The binder covers a patch of pyridoxamine 5'-phosphate oxidase from Eubacteriales made up of a helix bearing aromatic side chains and a short hydrophobic strand that runs into a loop. Charged residues lie around this patch, and the binder, a 71-residue minibinder, meets it mainly with its second and third helices. All structures here are computed, and every outcome is inferred from them without any measurement.

Target sequence: MASIYDIKHIINDPKTVKVVGTVGIDGVPHTVVKQSIHVNDEGNIEYVELFESSKSYRNITGSLWYNKKVSILVYNGNNESYEIVGEPTKILVAGREYEKVYTKTLEEKGFDIAAVITIVPNSIEDQSPKEKFAEQEKTRIFFTHLDRLSKDNNI

Starting binder sequence: MKLEIEIAESLLASMSEKERRRLRQYITKLMLLVHQGNQVDPDDPDYELIARTAQKYMRKLRRFLASVESQ

Modelled complex:
């Protein structure tokens, strides 16, 4: 099982696409790109929610209240892909750290922010097709994709 | 940190969907401020910043409720 520090360089690369998946009380998953996702100095995931009206904000606040997990997918276009499952533990809406992030975001991008989110990672899974294929070959009962076709794959 | 809000059932029943959404946004913000404030030592400089922000949003909520009631 990979540690967050093993993949920090992937997560913190601005070219890496970062998606947060959340679930509200209706049980419907919602996914959205959150490019502010990064690993902070404590080894936790941190990101910004921009809009108080968004489904993402609503779901993340509910996950904090009810100890629900969230899923983060990162993908860098070099077939490096990871799923990080974690718990939101802090949602900052005031205080010095919130104000620092607010000021920086306003100055750099002109955006208001709703909150700064901290997620403590619980597990990390390599989602690359190569790694998933290799894992499958160790544990499966010897079916290949050609066994799924009507044509014989033997010569 | 503790905040108390009383909203009459008749006022809630009179709200439009837009007003209910705005009410939920105020309530969510205040609950987050209380949650954040209860994780912080009262001696921490952040405690007063959080408390001040909570009081600001309480005033905004009371003005919002008054505006709904006057319609």
């Amino acid at each position: 099982m990979a540690s967050i520090y093993d993949i920090k360089h992937i997560i913190n690369d601005p070219k890496t696409v970062k998606v947060v998946g959340t679930v509200g009380i209706d049980g419907v998953p919602h996914t959205v790109v959150k490019q502010s996702i990064h690993v902070n100095d404590e080894g936790n995931i941190e990101y910004v929610e921009l809009f108080e009206s968004s489904k993402s904000y609503r779901n993340i606040t509910g996950s904090l209240w009810y100890n629900k997990k969230v899923s983060i997918l990162v993908y860098n276009g070099n077939n490096e892909s990871y799923e990080i499952v974690g718990e939101p533990t802090k949602i900052l809406v005031a205080g010095r750290e919130y104000e620092k992030v607010y000021t920086k975001t306003l100055e750099e991008k002109g955006f208001d922010i709703a909150a700064v989110i901290t997620i403590v990672p619980n597990s990390i899974e390599d989602q690359s097709p190569k790694e998933k294929f290799a894992e499958q070959e160790k544990t499966r009962i010897f079916f290949t994709h050609l066994d799924r076709l009507s044509k014989d794959n033997n010569i | 940190m503790k905040l108390e809000i009383e909203i009459a059932e008749s006022l809630l029943a009179s709200m439009s969907e837009k007003e209910r959404r705005r009410l939920r946004q105020y309530i969510t913000k205040l609950m987050l401020l209380v949650h954040q404030g209860n994780q912080v030592d009262p001696d921490d400089p952040d405690y007063e910043l959080i408390a001040r922000t909570a009081q600001k949003y309480m005033r905004k909520l009371r003005r919002f409720l008054a505006s709904v009631e006057s319609q």

On the starting binder's helix 2, T28, M31, L32 and H35 cover target Y57, T61, L64 and W65. Binder L32 also reaches target I91 and, with L33, rests on V93. Binder K29 pairs with target E52, and Q36 hydrogen-bonds to the backbone of target V93 and A94. Binder D44, in a loop, joins P45 and D46 of helix 3 around target R96, while binder L49, I50 and T53 lie over target A94 and G95. Each mutant is compared with the parent, meaning the best design up to that point.

Y57T, in the binder's helix 3, is predicted to boost binding. Neither tyrosine nor threonine keeps contact with the target here, so any effect is presumably indirect. Elsewhere, binder R22 replaces K29 as the salt-bridge partner of target E52, binder Q25 settles against the same glutamate, and binder L49 reaches target R96. This mutant becomes the parent.

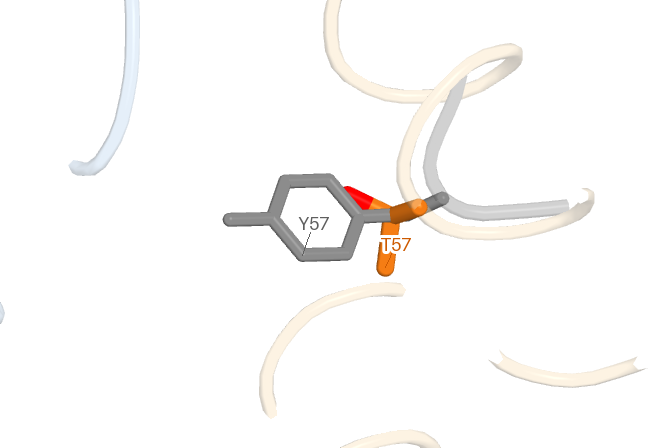
Binder edit Y57T, with the old side chain gray and the new one orange; target residues, blue in close-ups, are too distant to appear. In every panel, a dashed line is a polar contact in that particular model; some don't hold up in repeat predictions, and the text doesn't count them.

R22Q/L32V/Q36S, all in helix 2, is expected to hurt. Glutamine gives up the salt bridge to target E52, and valine trades target W65 for T61 while keeping I91 and V93. The short serine bonds to the backbone of target I91 in place of V93 and A94. Losing the original polar links may matter, but the edits cannot be judged separately.

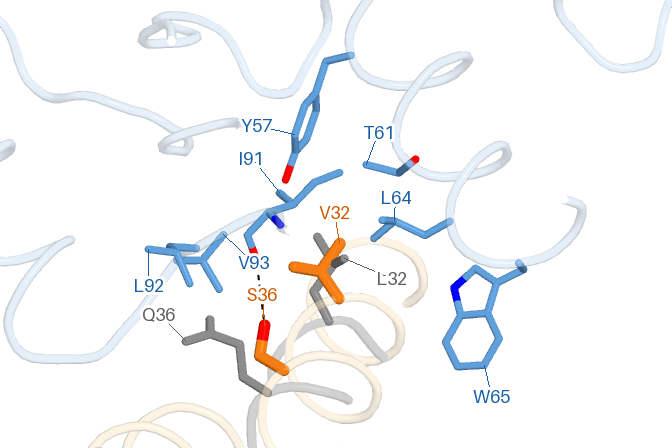
L32V and Q36S with target T61, W65, I91, V93 and their neighbors.

L33F/H35I/P45E is predicted to diminish binding sharply. On helix 2, phenylalanine extends from target V93 to A94, and isoleucine meets target L64 where histidine met W65. On helix 3, glutamate adds a salt bridge to target R96. Despite these additions, binder R22 and Q25 leave target E52 and binder T28 leaves target T61, which suggests that helix 2 sits less well.

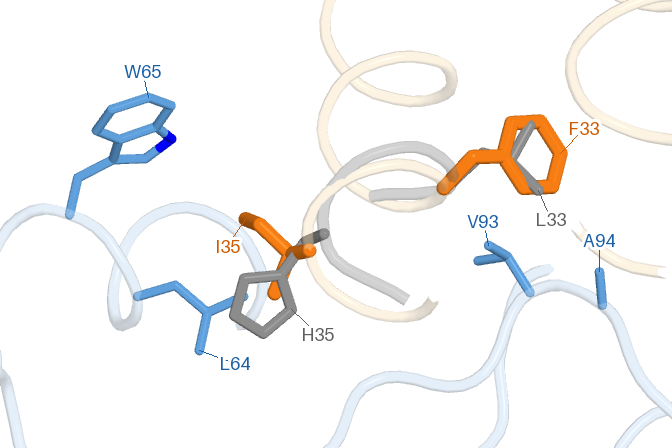
L33F and H35I with target L64, W65, V93 and A94.

L32A leaves predicted binding about the same, and the parent is kept. Alanine at this helix 2 position still touches target I91 and V93 but no longer reaches W65, which binder L3 now contacts. Such rearrangement may compensate for the smaller side chain. The bridge from binder R22 to target E52 also disappears, so its loss need not be costly.

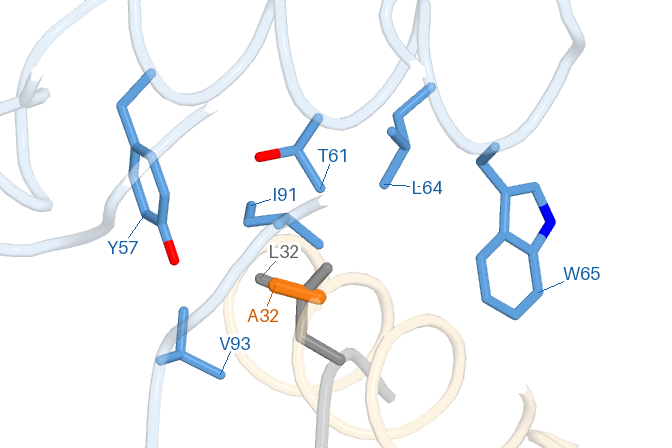
L32A among target Y57, T61, L64, W65, I91 and V93.

The mutant L33A/L49V is expected to hurt. Both edits shorten hydrophobic side chains facing the target loop. Alanine on helix 2 only grazes target V93, and valine on helix 3 just brushes A94 and G95, where leucine lay against G95, R96 and E99. Thinner coverage of the loop is a plausible cause, though either edit could be responsible.

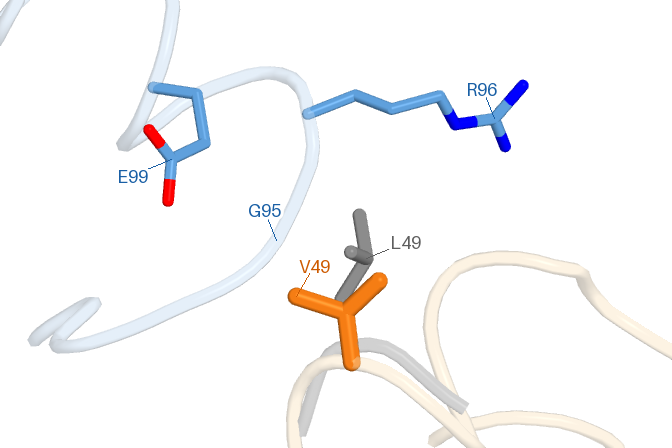
L49V beside target G95, R96 and E99.

For L33K/L49F, a large drop in binding is predicted. Lysine stays against target V93 but brings a charge to a nonpolar spot. Phenylalanine lies over target A94 and G95, giving up the leucine's contacts with R96 and E99. Binder P45 also leaves target R96, so a poor fit of the rigid ring may add to the cost of the charge.

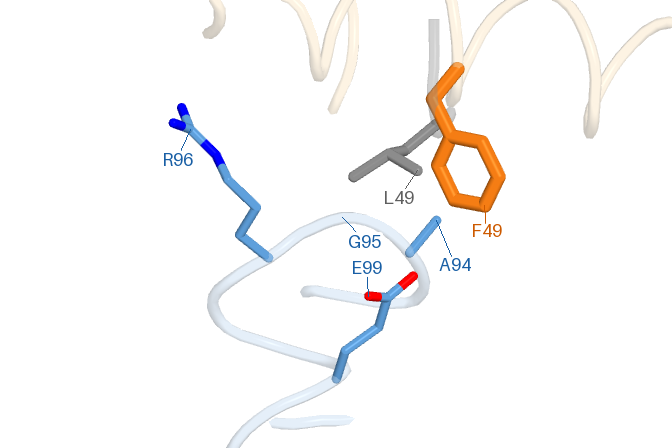
L49F beside target A94, G95, R96 and E99.

K29R/P45R is predicted to diminish binding. At binder position 29, arginine makes the same glancing contact with target E52 and V93 as lysine. At position 45, it replaces a proline that suits the start of a helix and puts a positive charge next to target R96. Repulsion there is a reasonable suspect, and binder R22 also loses its bridge to target E52.

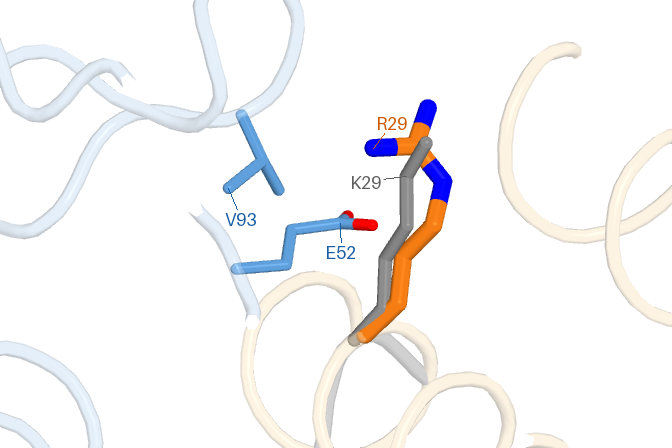
K29R near target E52 and V93.

L33E/I50R is expected to hurt badly. In the parent, binder L33 and I50 make nonpolar contacts with target V93 and A94, respectively. The mutant cannot be placed reliably on the target, so there are no new contacts to interpret. Burying charges against this uncharged stretch would probably be costly, since they would have to shed water.

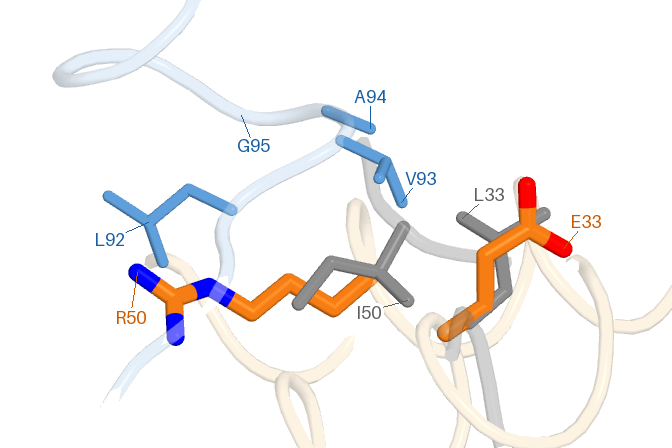
L33E and I50R with target L92, V93, A94 and G95.

G37A/Q39N/L49M is expected to help, and all three edits pass into the parent. Positions 37 and 39 of helix 2 make no lasting target contact before or after. Methionine keeps the leucine's contacts with target G95 and R96 but drops E99, while binder H35 gains target L64. Alanine favors a helix more than glycine does and may steady helix 2, although this mutant does not isolate that effect.

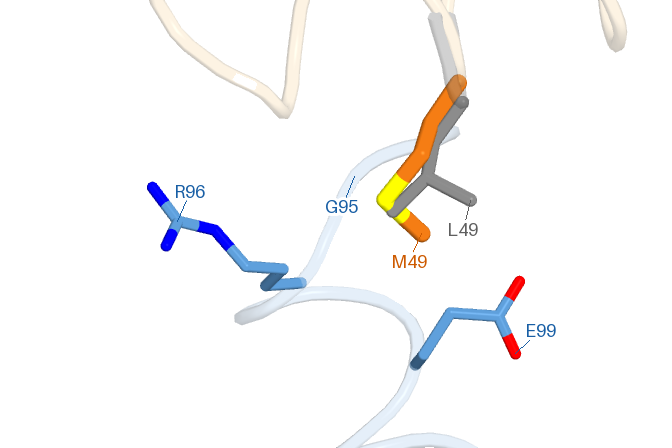
L49M beside target G95, R96 and E99.

E69A makes no appreciable difference to predicted binding and is not carried forward. The position lies near the binder's C-terminus, in helix 3, and neither side chain engages the target. Its charge appears to matter little to the interface.

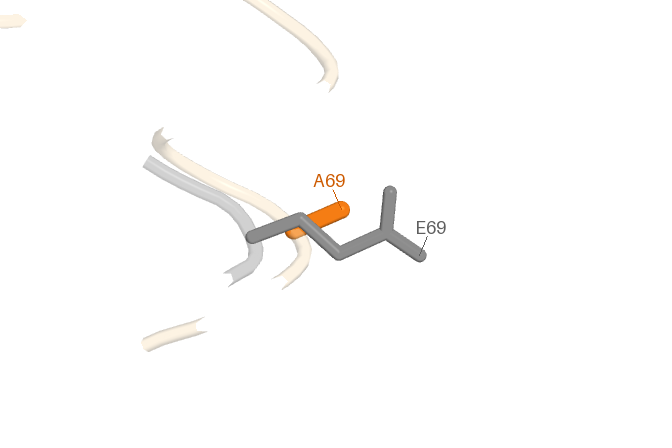
E69A, with no target residue near enough to be shown.

The single edit K29H, in helix 2, is predicted to diminish binding greatly. Lysine only skims target E52 and V93, whereas histidine sits against V93, and binder R22 and Q25 both lose E52. The ring may displace this part of the helix, or the lysine's charge may matter near the glutamate. L32A loses those same E52 contacts without penalty, so they do not fully explain the drop.

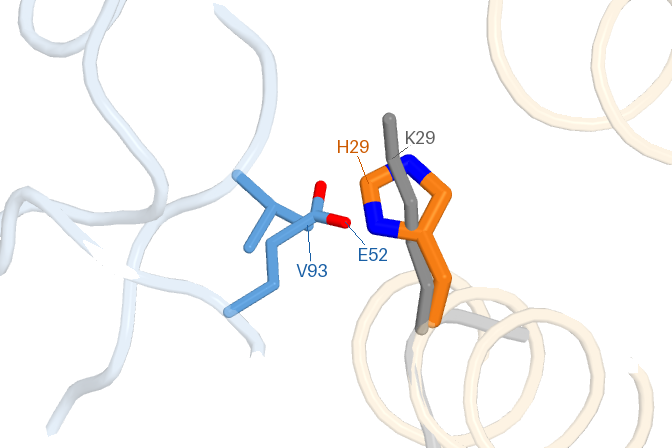
K29H near target E52 and V93.

R21E/T28M is predicted to boost binding and becomes the parent. Both edits give helix 2 more contact with the target helix. Binder R21 has no steady partner, but glutamate forms a salt bridge with target R58. Threonine hardly reaches target T61 and W65, while the longer, flexible methionine lies against Y57, R58 and T61. Charge pairing and fuller packing could each contribute.

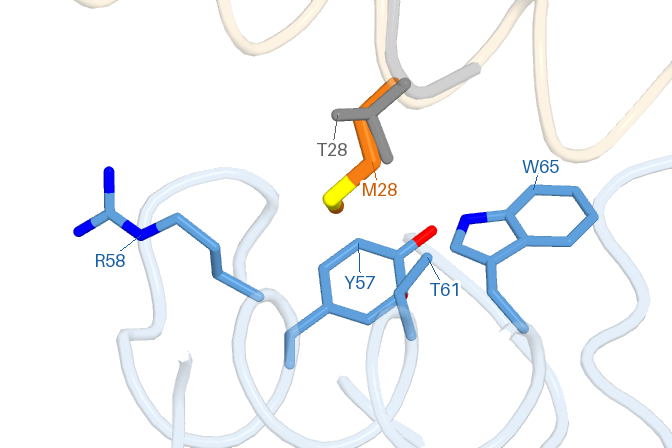
T28M with target Y57, R58, T61 and W65.

With R24D, also in helix 2, predicted binding is essentially unchanged, so the parent stands. The arginine leans on target R58 despite their like charges, and aspartate removes both the repulsion and the contact. The bridge from binder E21 to target R58 is lost too, so the benefit and the costs may cancel.

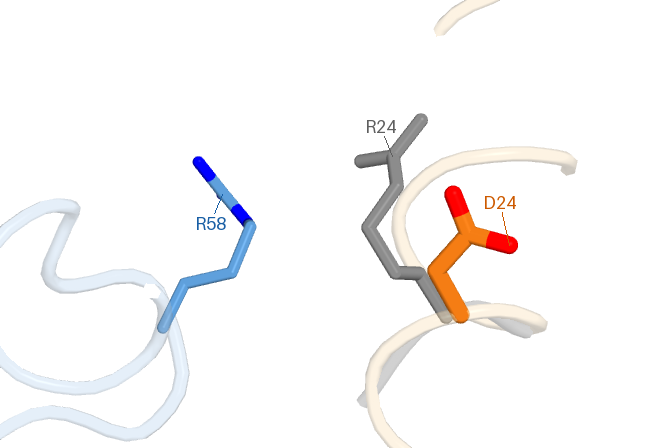
R24D near target R58.

L33F/P45L is expected to hurt. Phenylalanine again adds target A94 to its contact with V93, and leucine takes over the proline's contact with target R96. Binder K29 gains a bridge to target E52 as Q25 leaves it. The contacts offer no clear explanation, though the ring may be too bulky or the proline may help shape the start of helix 3.

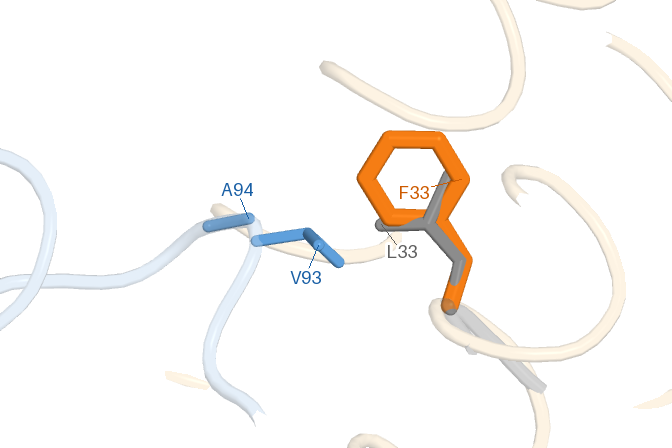
L33F beside target V93 and A94.

M49L, which restores the starting residue in helix 3, is predicted to be neutral, and methionine stays. Leucine touches target G95 and R96 as methionine does and regains E99. The two seem interchangeable here, which hints that the earlier gain from G37A/Q39N/L49M owes more to the helix 2 edits.

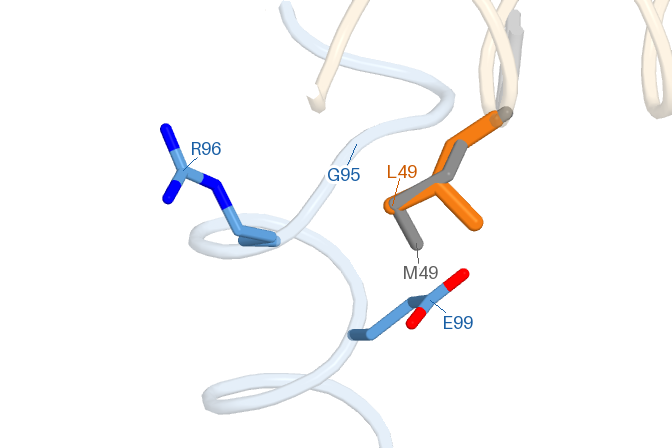
M49L beside target G95, R96 and E99.

Weaker binding is predicted for E17P/L32A/P45E. Binder position 17 stays clear of the target, but proline could disturb helix 2. Alanine keeps target I91 and V93 while losing Y57 and T61, and glutamate again bridges to target R96. L32A alone is neutral in an earlier parent, so the cost may come from the other edits or from the leucine's different contacts in this one.

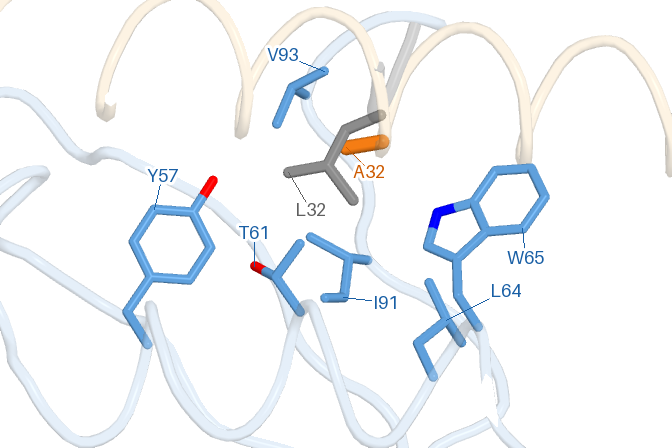
L32A with target Y57, T61, I91, V93 and their neighbors.

R24D/M28E/L32F is expected to hurt severely. Aspartate again loses target R58. Glutamate exchanges the methionine's contact with target Y57 for a salt bridge to R58 and a hydrogen bond to T61, and phenylalanine spreads onto target L64 and W65. Meanwhile, binder E21 loses target R58 and binder H35 loses target L64. Since R24D alone is neutral, a partly buried charge at 28 or crowding at 32 is the likelier cause.

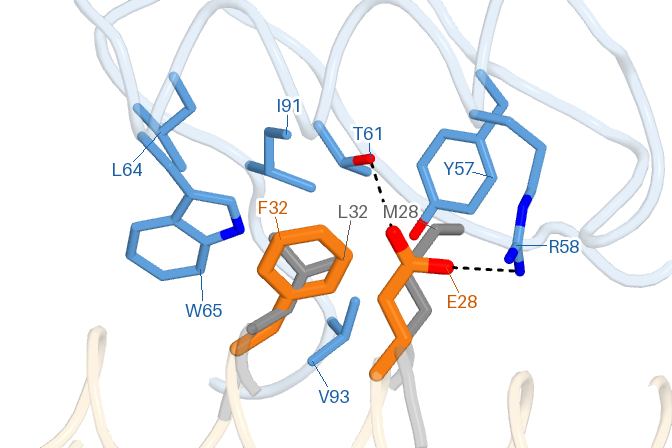
L32F and M28E with target Y57, R58, T61, L64, W65, I91 and V93.

The best design overall is the parent produced by R21E/T28M. It carries R21E/T28M/G37A/Q39N/L49M/Y57T, is predicted to bind far better than the starting design, and has a confidently modelled interface.

Final binder sequence: MKLEIEIAESLLASMSEKERERLRQYIMKLMLLVHQANNVDPDDPDYEMIARTAQKTMRKLRRFLASVESQ

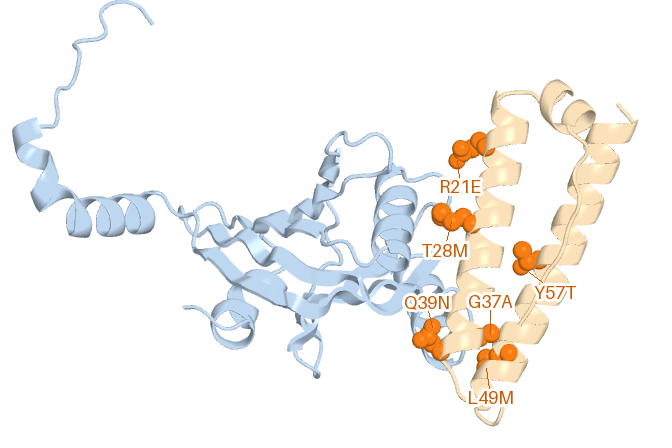
The whole final complex, with the target pale blue, the binder pale orange and the side chains that differ from the start as orange spheres.

Against this target, the predictions favor a core of medium-sized, flexible nonpolar side chains. Binder M28 and L32 cover target Y57 and T61, binder L32 and L33 meet target V93, and methionine or leucine at 49 lies over target G95 and R96. Alanine at 32 is tolerated in one parent. Binder M31 and H35 cover target W65, and Q36 is long enough to bond to the backbone of target V93 and A94.

Around that core, the favored design pairs opposite charges: binder E21 with target R58, binder R22 with target E52, and binder D44 and D46 with target R96. It keeps K29 and P45, along with T57 and the jointly introduced A37 and N39 away from direct contact.

The clearest single edit to avoid is K29H. Mutants that replace binder L33 or P45, put a charge at 28 or 50, or put phenylalanine at 32 or 49 also fare worse, although each carries other edits too. Several of these add salt bridges or wider packing and still lose predicted binding, so the predictions appear to favor side chains that fit the existing seat of the helices over those that simply touch more of the target.